Scientist: The target is mitochondrial import inner membrane translocase subunit TIM50 (FCP1 homology domain) from Caenorhabditis elegans: YLQPKYTIVIELKNILVHPEWTYKTGYRFLKRPALDYFLDVIGYPNFEVVIYSSESMMTAAPVVDSFDPKQRIMYKLFRDCTKYMNGHHVKDLSKLNRDLSKVIYIDFDAKSGQLNPENMLRVPEWKGNMDDTSLVDLAELLKTI

The starting antibody Fv is: VH: QVQLQESGPGLVKPSETLSLTCTVSGFSVSDYDLHWVRQAPGKGLEWLGVIDPNGDTDYNTPFTSRLTISVDTSKNQFSLKLSSVTAADTAVYYCARWDSPDNVHWGQGTLVTVSS VL: EIVLTQSPDFQSVTPKEKVTITCRASQSVLDILHWYQQKPDQSPKLLIKHADELESGIPSRFSGSGSGTDFTLTINSLEAEDAATYYCQQFYKSPATFGQGTKLEIK

The two are predicted to dock like this:
């Protein structure tokens, strides 16, 4: 294993998956279109991929295991690794033990990244539209780095 | 903007049918699960039933013989009928749309009193 | 169906004090539990979603915690306007069930 130069830290909910509840199904996650392609493009050796989610491990770890059987995600950090600040679970990128000049944090929510605003690549929130092509566009953008 | 508003008679006589309508805006009644909930004075919230986009209904067990939920897509409304009412059916009635853990909407509620 | 049991049913509280309300589920609901505030003659107002996520526009004195079966709503410095009835609701399994409610009154 050779450490990739850059680390991509990415939120789970409304970036890669979307929670849904219906009376017939109960709680479930929708997978964003092109998620598997996205992980193939940005995975090793191109980037170190880290999930850093405000979701609890109990809720989110099985979801990640389900959509990433090829294990392109190197590390998974969940709610217990966030800092609780004024009702929000804030990411603290200093806990990654990485050169922060080489870390990109992807989320739609600026409050989640408020401790490291200069690392944030802010993207639009995904609300479950299955016609979405944004992960293809994001993969192409990340390749230019 | 998503809005739900209950309407109907505020007074219903015992043994008659309680009939309420929920008028919605900002979405189509044909696209979401739509719920009815009630609350007797000084009591907690009680789920009554649901109708889904396919028109399938499910009702809380005590109400299965008395409750009908239906949709009128041309008026963008859905309705509740509760037959054979008694004083125990006096409550504030709410319509609601619950489509994800992050996205819940409630109407303002309407009081229905069952009294002779 | 998942039963939610709140404690206490009723609490008389002094302004500025810390208040805790609990909700216990009959089986795990992960963290998929909401808290509502309901004032007299009003519909339920969402306060906390997913056990601990503060809804927009809700004062920071409200907080939530817990996962699995045991959940807590906390009001860190009670204000007079917080006199209301509080409900938990789970969205893990269908039907989405409610706790019986906890009424807070000001001394």

Colleague: Every structure and outcome here is a model's prediction, plausible but unconfirmed by measurement.

Scientist: Numbering each chain sequentially, with target residues unprefixed, heavy-chain H:D52 salt-bridges K24. True or false: H:D52V would cost some binding.

Colleague: False; predicted binding is retained, and the start remains the current lead. Valine only grazes Y23 and K24, so that bridge seems dispensable, perhaps because H:D56 also pairs with K24.

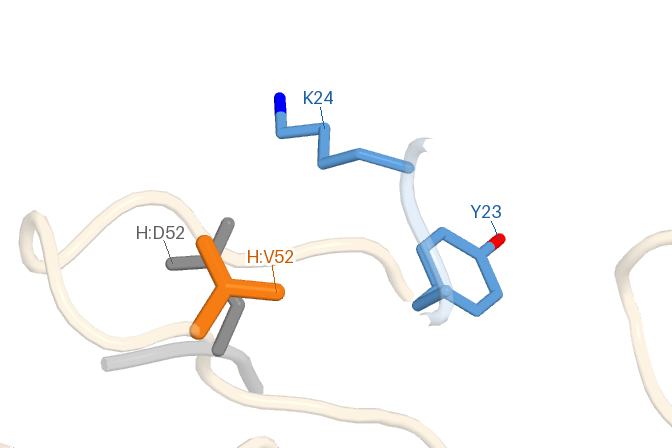
H:D52V beside Y23 and K24, with the old side chain gray, the new orange and target residues blue. Each close-up shows one of several predicted models, with close polar atoms joined by dashes; some don't hold up in repeat predictions, and the text doesn't count them.

Scientist: In the light chain, L:E53 bridges K13 near like-charged E55, while L:F91 and L:A96 rest against W21. Do L:E53T, L:F91W and L:A96P cost us anything?

Colleague: No cost; modelled binding holds, but none is kept. In a shifted pose, threonine brushes R79 and H89, tryptophan preserves the W21 contacts, and proline loses touch. Gains and losses may cancel.

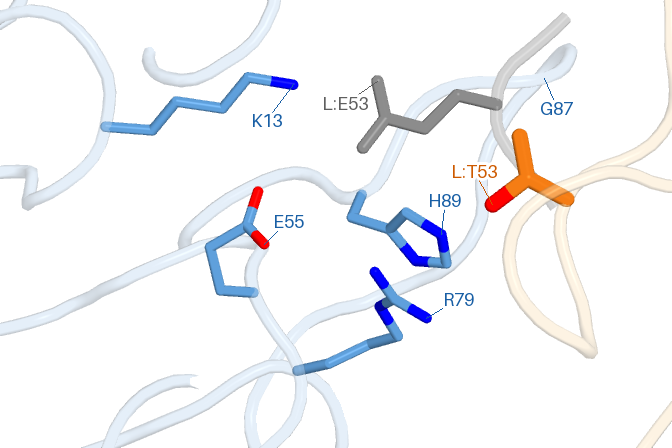
L:E53T with K13, E55, R79 and H89.

Scientist: H:D56 bridges K24, which H:N54 grazes; L:I32 contacts Y27; L:H50 skims K13, Y27 and R79. Would a variant with H:N54Q, H:D56W, L:I32V and L:H50W beat the current lead?

Colleague: Probably not; it is predicted to fall short. H:W56 meets Y23 and K24, and L:W50 meets P19 and Y27, but a salt bridge and hydrogen bonds to T59, Y84 and H89 disappear. Aromatic bulk apparently cannot replace them.

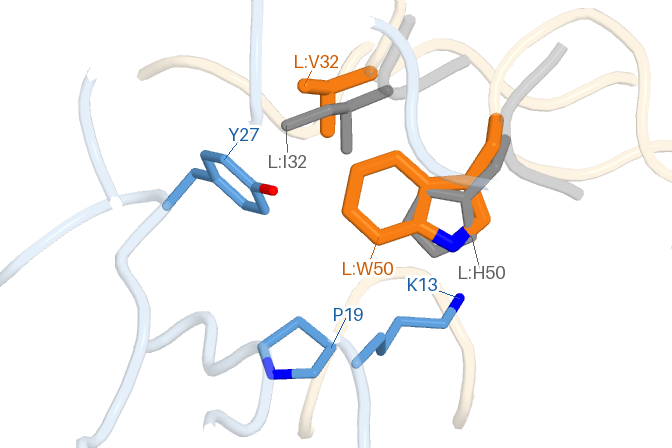
L:H50W and L:I32V with K13, P19 and Y27.

Scientist: H:D58 hydrogen-bonds to Y23, while H:W98 brushes W21 and L:P95 brushes Y23. True or false: H:D58F, H:W98N and L:P95V would cost binding.

Colleague: True, the predicted loss is large. No reliable pose emerges, so contacts cannot show which substitution is responsible.

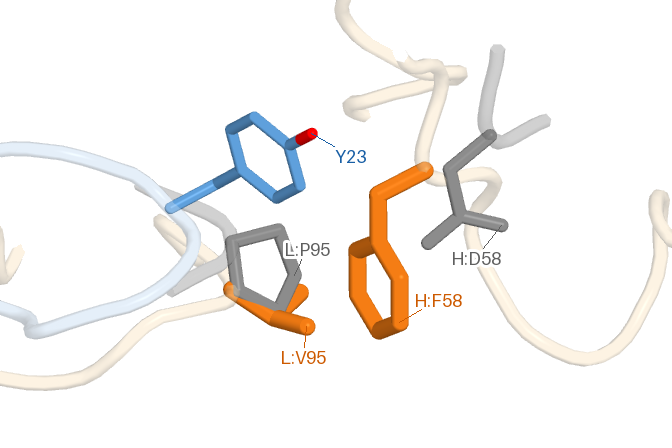
H:D58F and L:P95V beside Y23.

Scientist: H:P101 contacts Y27, which L:H50 skims. L:D31 and L:D52 bridge R79, the former also bonding to S56 and T59, the latter to Y84 and H89. Do H:P101Y, L:D31T, L:H50W and L:D52E cost us anything?

Colleague: Yes, predicted binding falls. Tyrosine reaches N14, H18, E125 and K127, tryptophan meets Y27, and glutamate keeps R79. Threonine merely rests on T59, so losing the polar network of L:D31 may contribute.

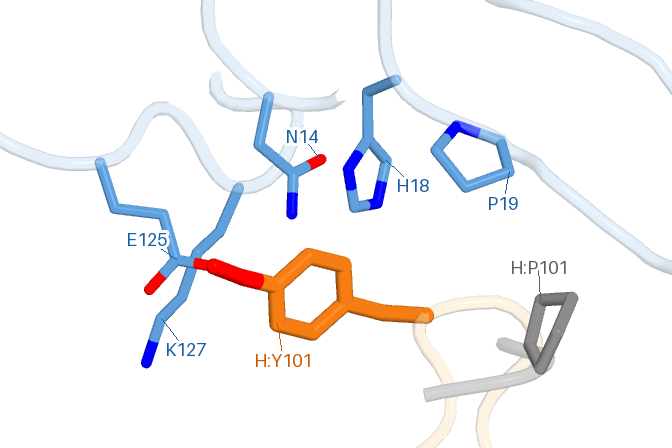
H:P101Y with N14, H18, E125 and K127, the old binder overlaid on the new pose.

Scientist: H:D33 touches T22 and bonds to Y23's backbone; H:D99 and L:K93 graze W21. Would H:D33N, H:D99V and L:K93F together beat the current lead?

Colleague: Probably not; expect weaker binding. The new residues make little contact, the pose moves, and both K24 salt bridges vanish. Removing two acids may unsettle the heavy chain's placement.

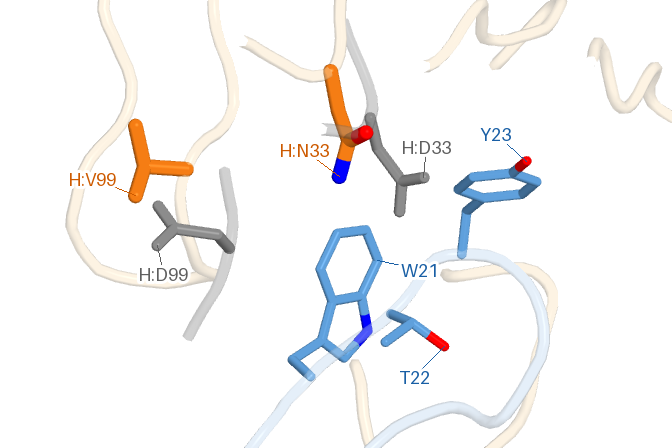
H:D33N and H:D99V with W21, T22 and Y23.

Scientist: H:D33, H:V50 and L:S94 all engage Y23, and L:F91 engages W21. True or false: H:D33Y, H:V50L, L:F91L and L:S94F would cost binding.

Colleague: True, predicted binding drops sharply, leaving no trustworthy pose. Three larger side chains might crowd Y23, though that is conjecture.

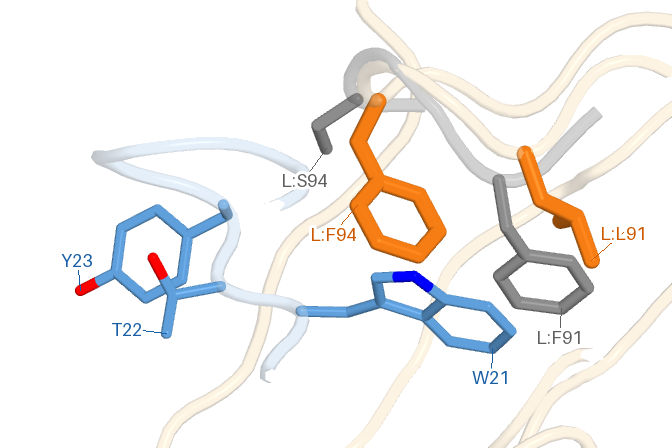
L:S94F and L:F91L with W21, T22 and Y23.

Scientist: H:V104 has no lasting target contact. Does H:V104I cost us anything?

Colleague: Yes, a great deal in the prediction, and no dependable pose remains. Contacts don't explain it; perhaps the extra methyl disturbs the base of CDR-H3.

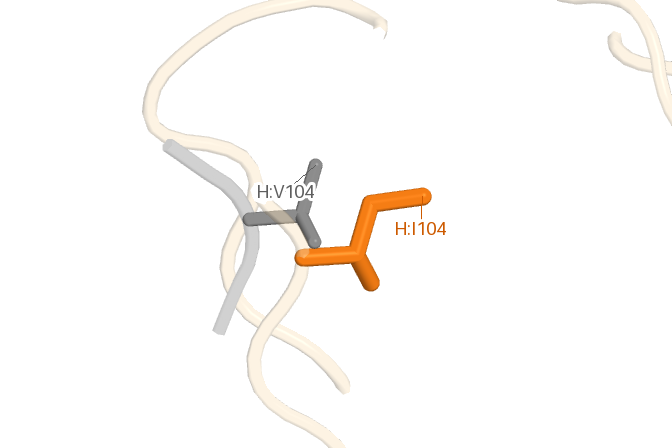
H:V104I, with no target residue close enough to draw.

Scientist: H:W98 and L:K93 graze W21, and L:E53 bridges K13 near E55. Assuming H:W98H, L:E53T and L:K93G were built together, would they beat the current lead?

Colleague: Most likely, yes; predicted binding improves, and all three carry forward. Histidine still grazes W21, threonine contacts and hydrogen-bonds to H89, and glycine's backbone bonds to W21. The backbones of L:H50 and L:L54 gain bonds to R79 and Y84, while L:D52 loses its hydrogen bonds to Y84 and H89. Less repulsion and a more pliable CDR-L3 may help, but no substitution is isolated.

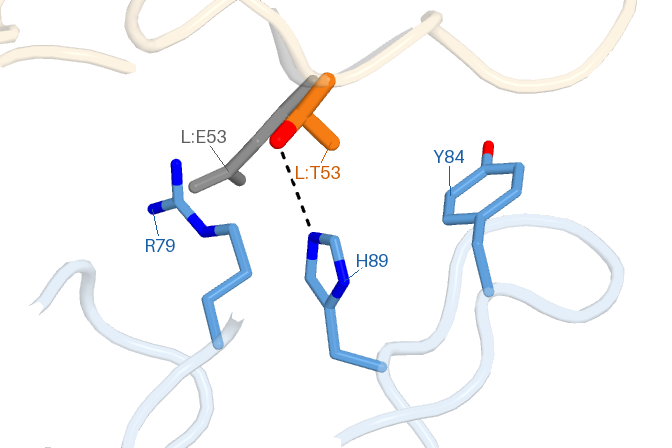
L:E53T with R79, Y84 and H89, the old binder overlaid on the new pose.

Scientist: H:D102 bridges K13, L:I32 contacts Y27, and L:A96 contacts W21. True or false: H:D102E, L:I32V and L:A96P would cost binding.

Colleague: False; computed binding is retained, and the current lead stands. Each residue keeps its partner, probably because the chemistry changes little.

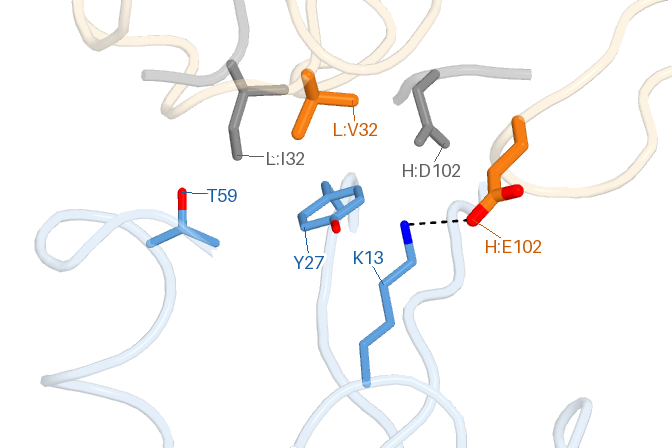
L:I32V and H:D102E with K13, Y27 and T59.

Scientist: H:N54 brushes K24. Does H:N54K, combined with H:D102E, L:I32V and L:A96P, cost us anything?

Colleague: No, it gains predicted binding, and all four join the current lead. Valine and proline keep their partners, but glutamate only grazes K13 and lysine makes no stable contact. H:N54K alone distinguishes this variant from the previous one, so it seems to tip the balance, though contacts don't reveal why.

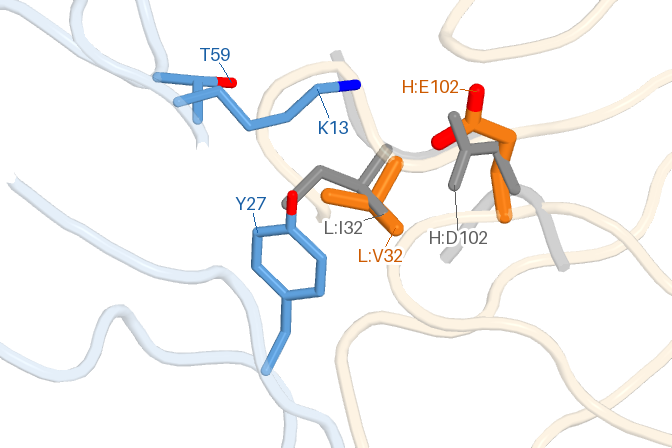
L:I32V and H:D102E in this variant, with K13, Y27 and T59.

Scientist: L:D52 bridges R79. Would the L:D52E variant beat the current lead?

Colleague: Probably not; it falls short in the model. The bridge survives, but H:H35 leaves W21, L:T53 leaves Y84, and L:D31 nears like-charged E55. The longer acid probably nudges the interface out of register.

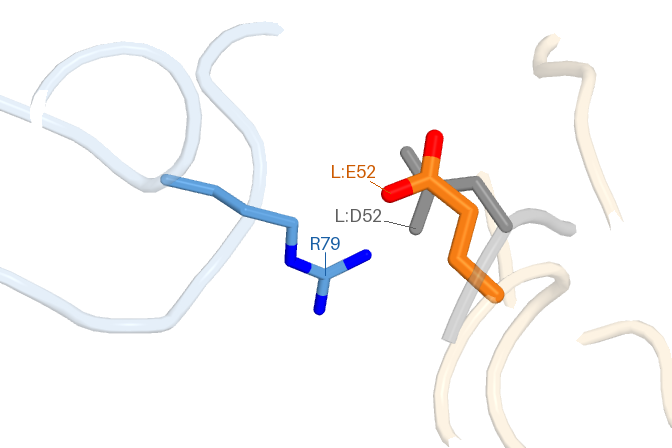
L:D52E beside R79.

Scientist: H:S100 hydrogen-bonds to P19's backbone. True or false: H:S100N would cost binding.

Colleague: False; predicted binding is level, and serine stays. Asparagine lies against E20 and W21 and bonds to W21's backbone, apparently an even trade.

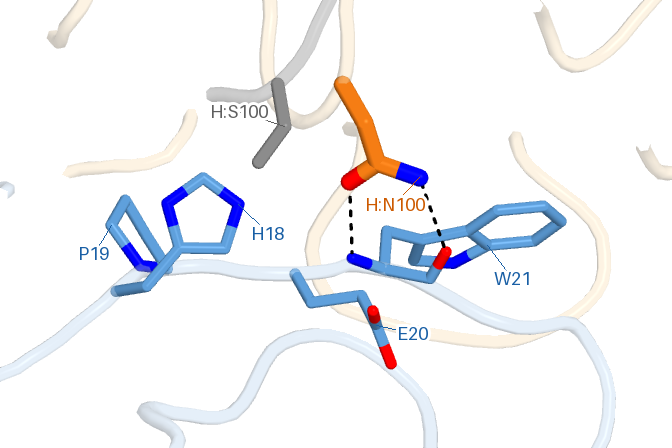
H:S100N with P19, E20 and W21.

Scientist: L:V32 sits against Y27. Does reverting it with L:V32I cost us anything?

Colleague: No, predicted binding rises slightly, and isoleucine is kept. It also contacts Y27, perhaps fitting the ring a little more snugly, although L:S67 loses M58.

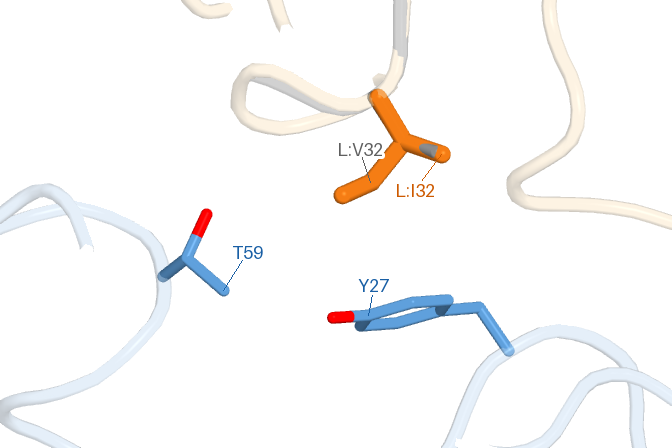
L:V32I with Y27 and T59.

Scientist: L:P96 rests against W21. Assuming L:P96L were built, would it beat the current lead?

Colleague: Probably not; modelled binding weakens. Leucine still reaches W21, but L:S94 loses its bond to T22's backbone. Proline's rigid ring may hold this loop in shape.

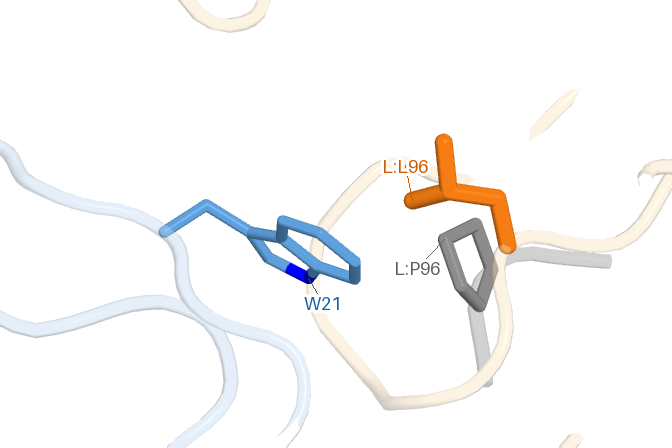
L:P96L beside W21.

Scientist: H:D58 lies against Y23. True or false: H:D58L would cost binding.

Colleague: True, a loss is predicted. Leucine keeps that contact, but H:W47 loses Y23, L:T53 stops resting on H89, and the L:S94 bond to T22 goes. A small polar residue may fit better beside this tyrosine.

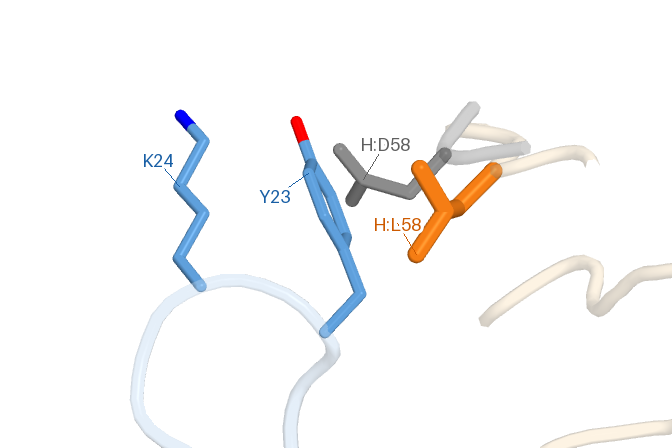
H:D58L with Y23 and K24.

Scientist: Returning to L:P96 against W21, does L:P96A cost us anything?

Colleague: Yes, the computed loss is large. Alanine hardly reaches W21, and packing on Y23, Y84 and H89 loosens. Proline probably supplies both bulk and rigidity. Earlier variants introducing it alongside other substitutions came out even, so its value may depend on context.

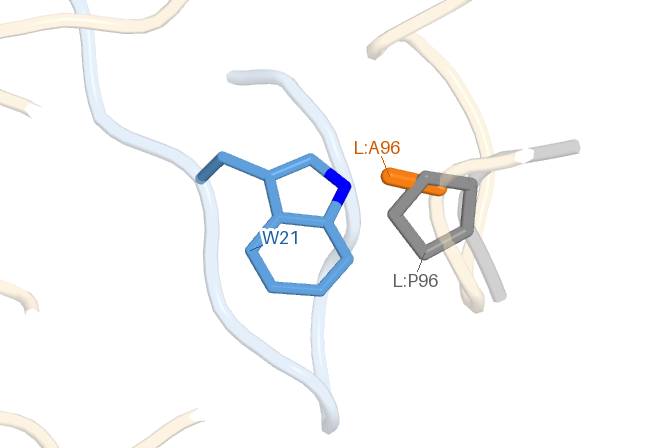
L:P96A beside W21.

Scientist: H:H35 and L:F91 contact W21, H:S100 bonds to P19, and L:D52 bridges R79. Would H:H35I, H:S100I, L:D52Y and L:F91V together beat the current lead?

Colleague: Probably not; predicted binding falls far short. The pose shifts, with both isoleucines meeting Y23 and valine staying on W21. Tyrosine hydrogen-bonds to R79, but both salt bridges to that arginine disappear, and H:W47 and H:D58 leave Y23. The new packing seems a poor substitute.

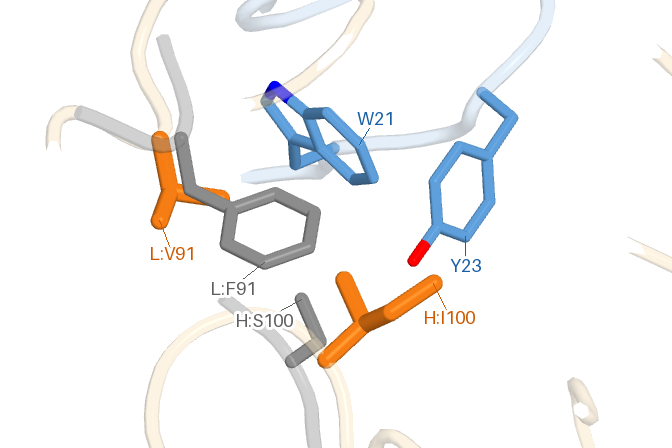
H:S100I and L:F91V with W21 and Y23, the old binder overlaid on the new pose.

Scientist: Which design is best overall?

Colleague: The one carrying H:N54K, H:W98H, H:D102E, L:E53T, L:K93G and L:A96P. It is predicted to bind far better than the start, with a confidently modelled interface: VH: QVQLQESGPGLVKPSETLSLTCTVSGFSVSDYDLHWVRQAPGKGLEWLGVIDPKGDTDYNTPFTSRLTISVDTSKNQFSLKLSSVTAADTAVYYCARHDSPENVHWGQGTLVTVSS VL: EIVLTQSPDFQSVTPKEKVTITCRASQSVLDILHWYQQKPDQSPKLLIKHADTLESGIPSRFSGSGSGTDFTLTINSLEAEDAATYYCQQFYGSPPTFGQGTKLEIK

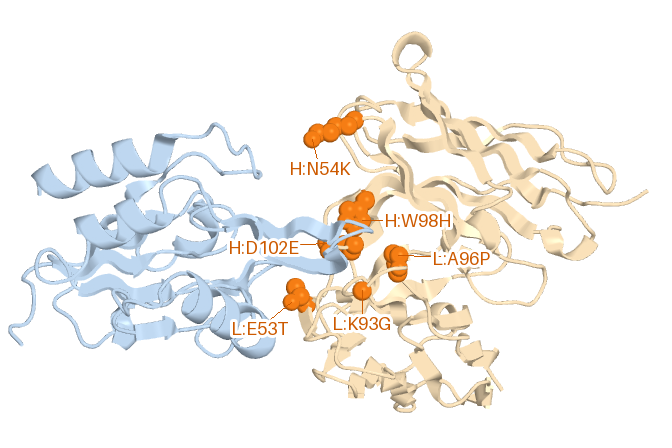
The final complex, target pale blue and binder pale orange, with side chains that differ from the start as orange spheres.

Scientist: What does this target want from a binder?

Colleague: The predictions favor a close fit around three target aromatics. W21 takes the rings of H:H35, H:W47, L:F91 and L:P96, plus a backbone bond from L:G93. Y23 sits against H:W47 and the small, polar H:D58 and L:S94. Y27 takes hydrophobic contact from L:I32, L:Y92 and H:P101.

They also favor short acids at L:D31 and L:D52 for R79, and a small hydroxyl-bearing residue, L:T53, beside Y84 and H89. Salt bridges to K13 and K24 appear less important.

They argue against lengthening L:D52, replacing L:P96, making H:D58 hydrophobic, enlarging H:V104, or adding several bulky residues around Y23 at once.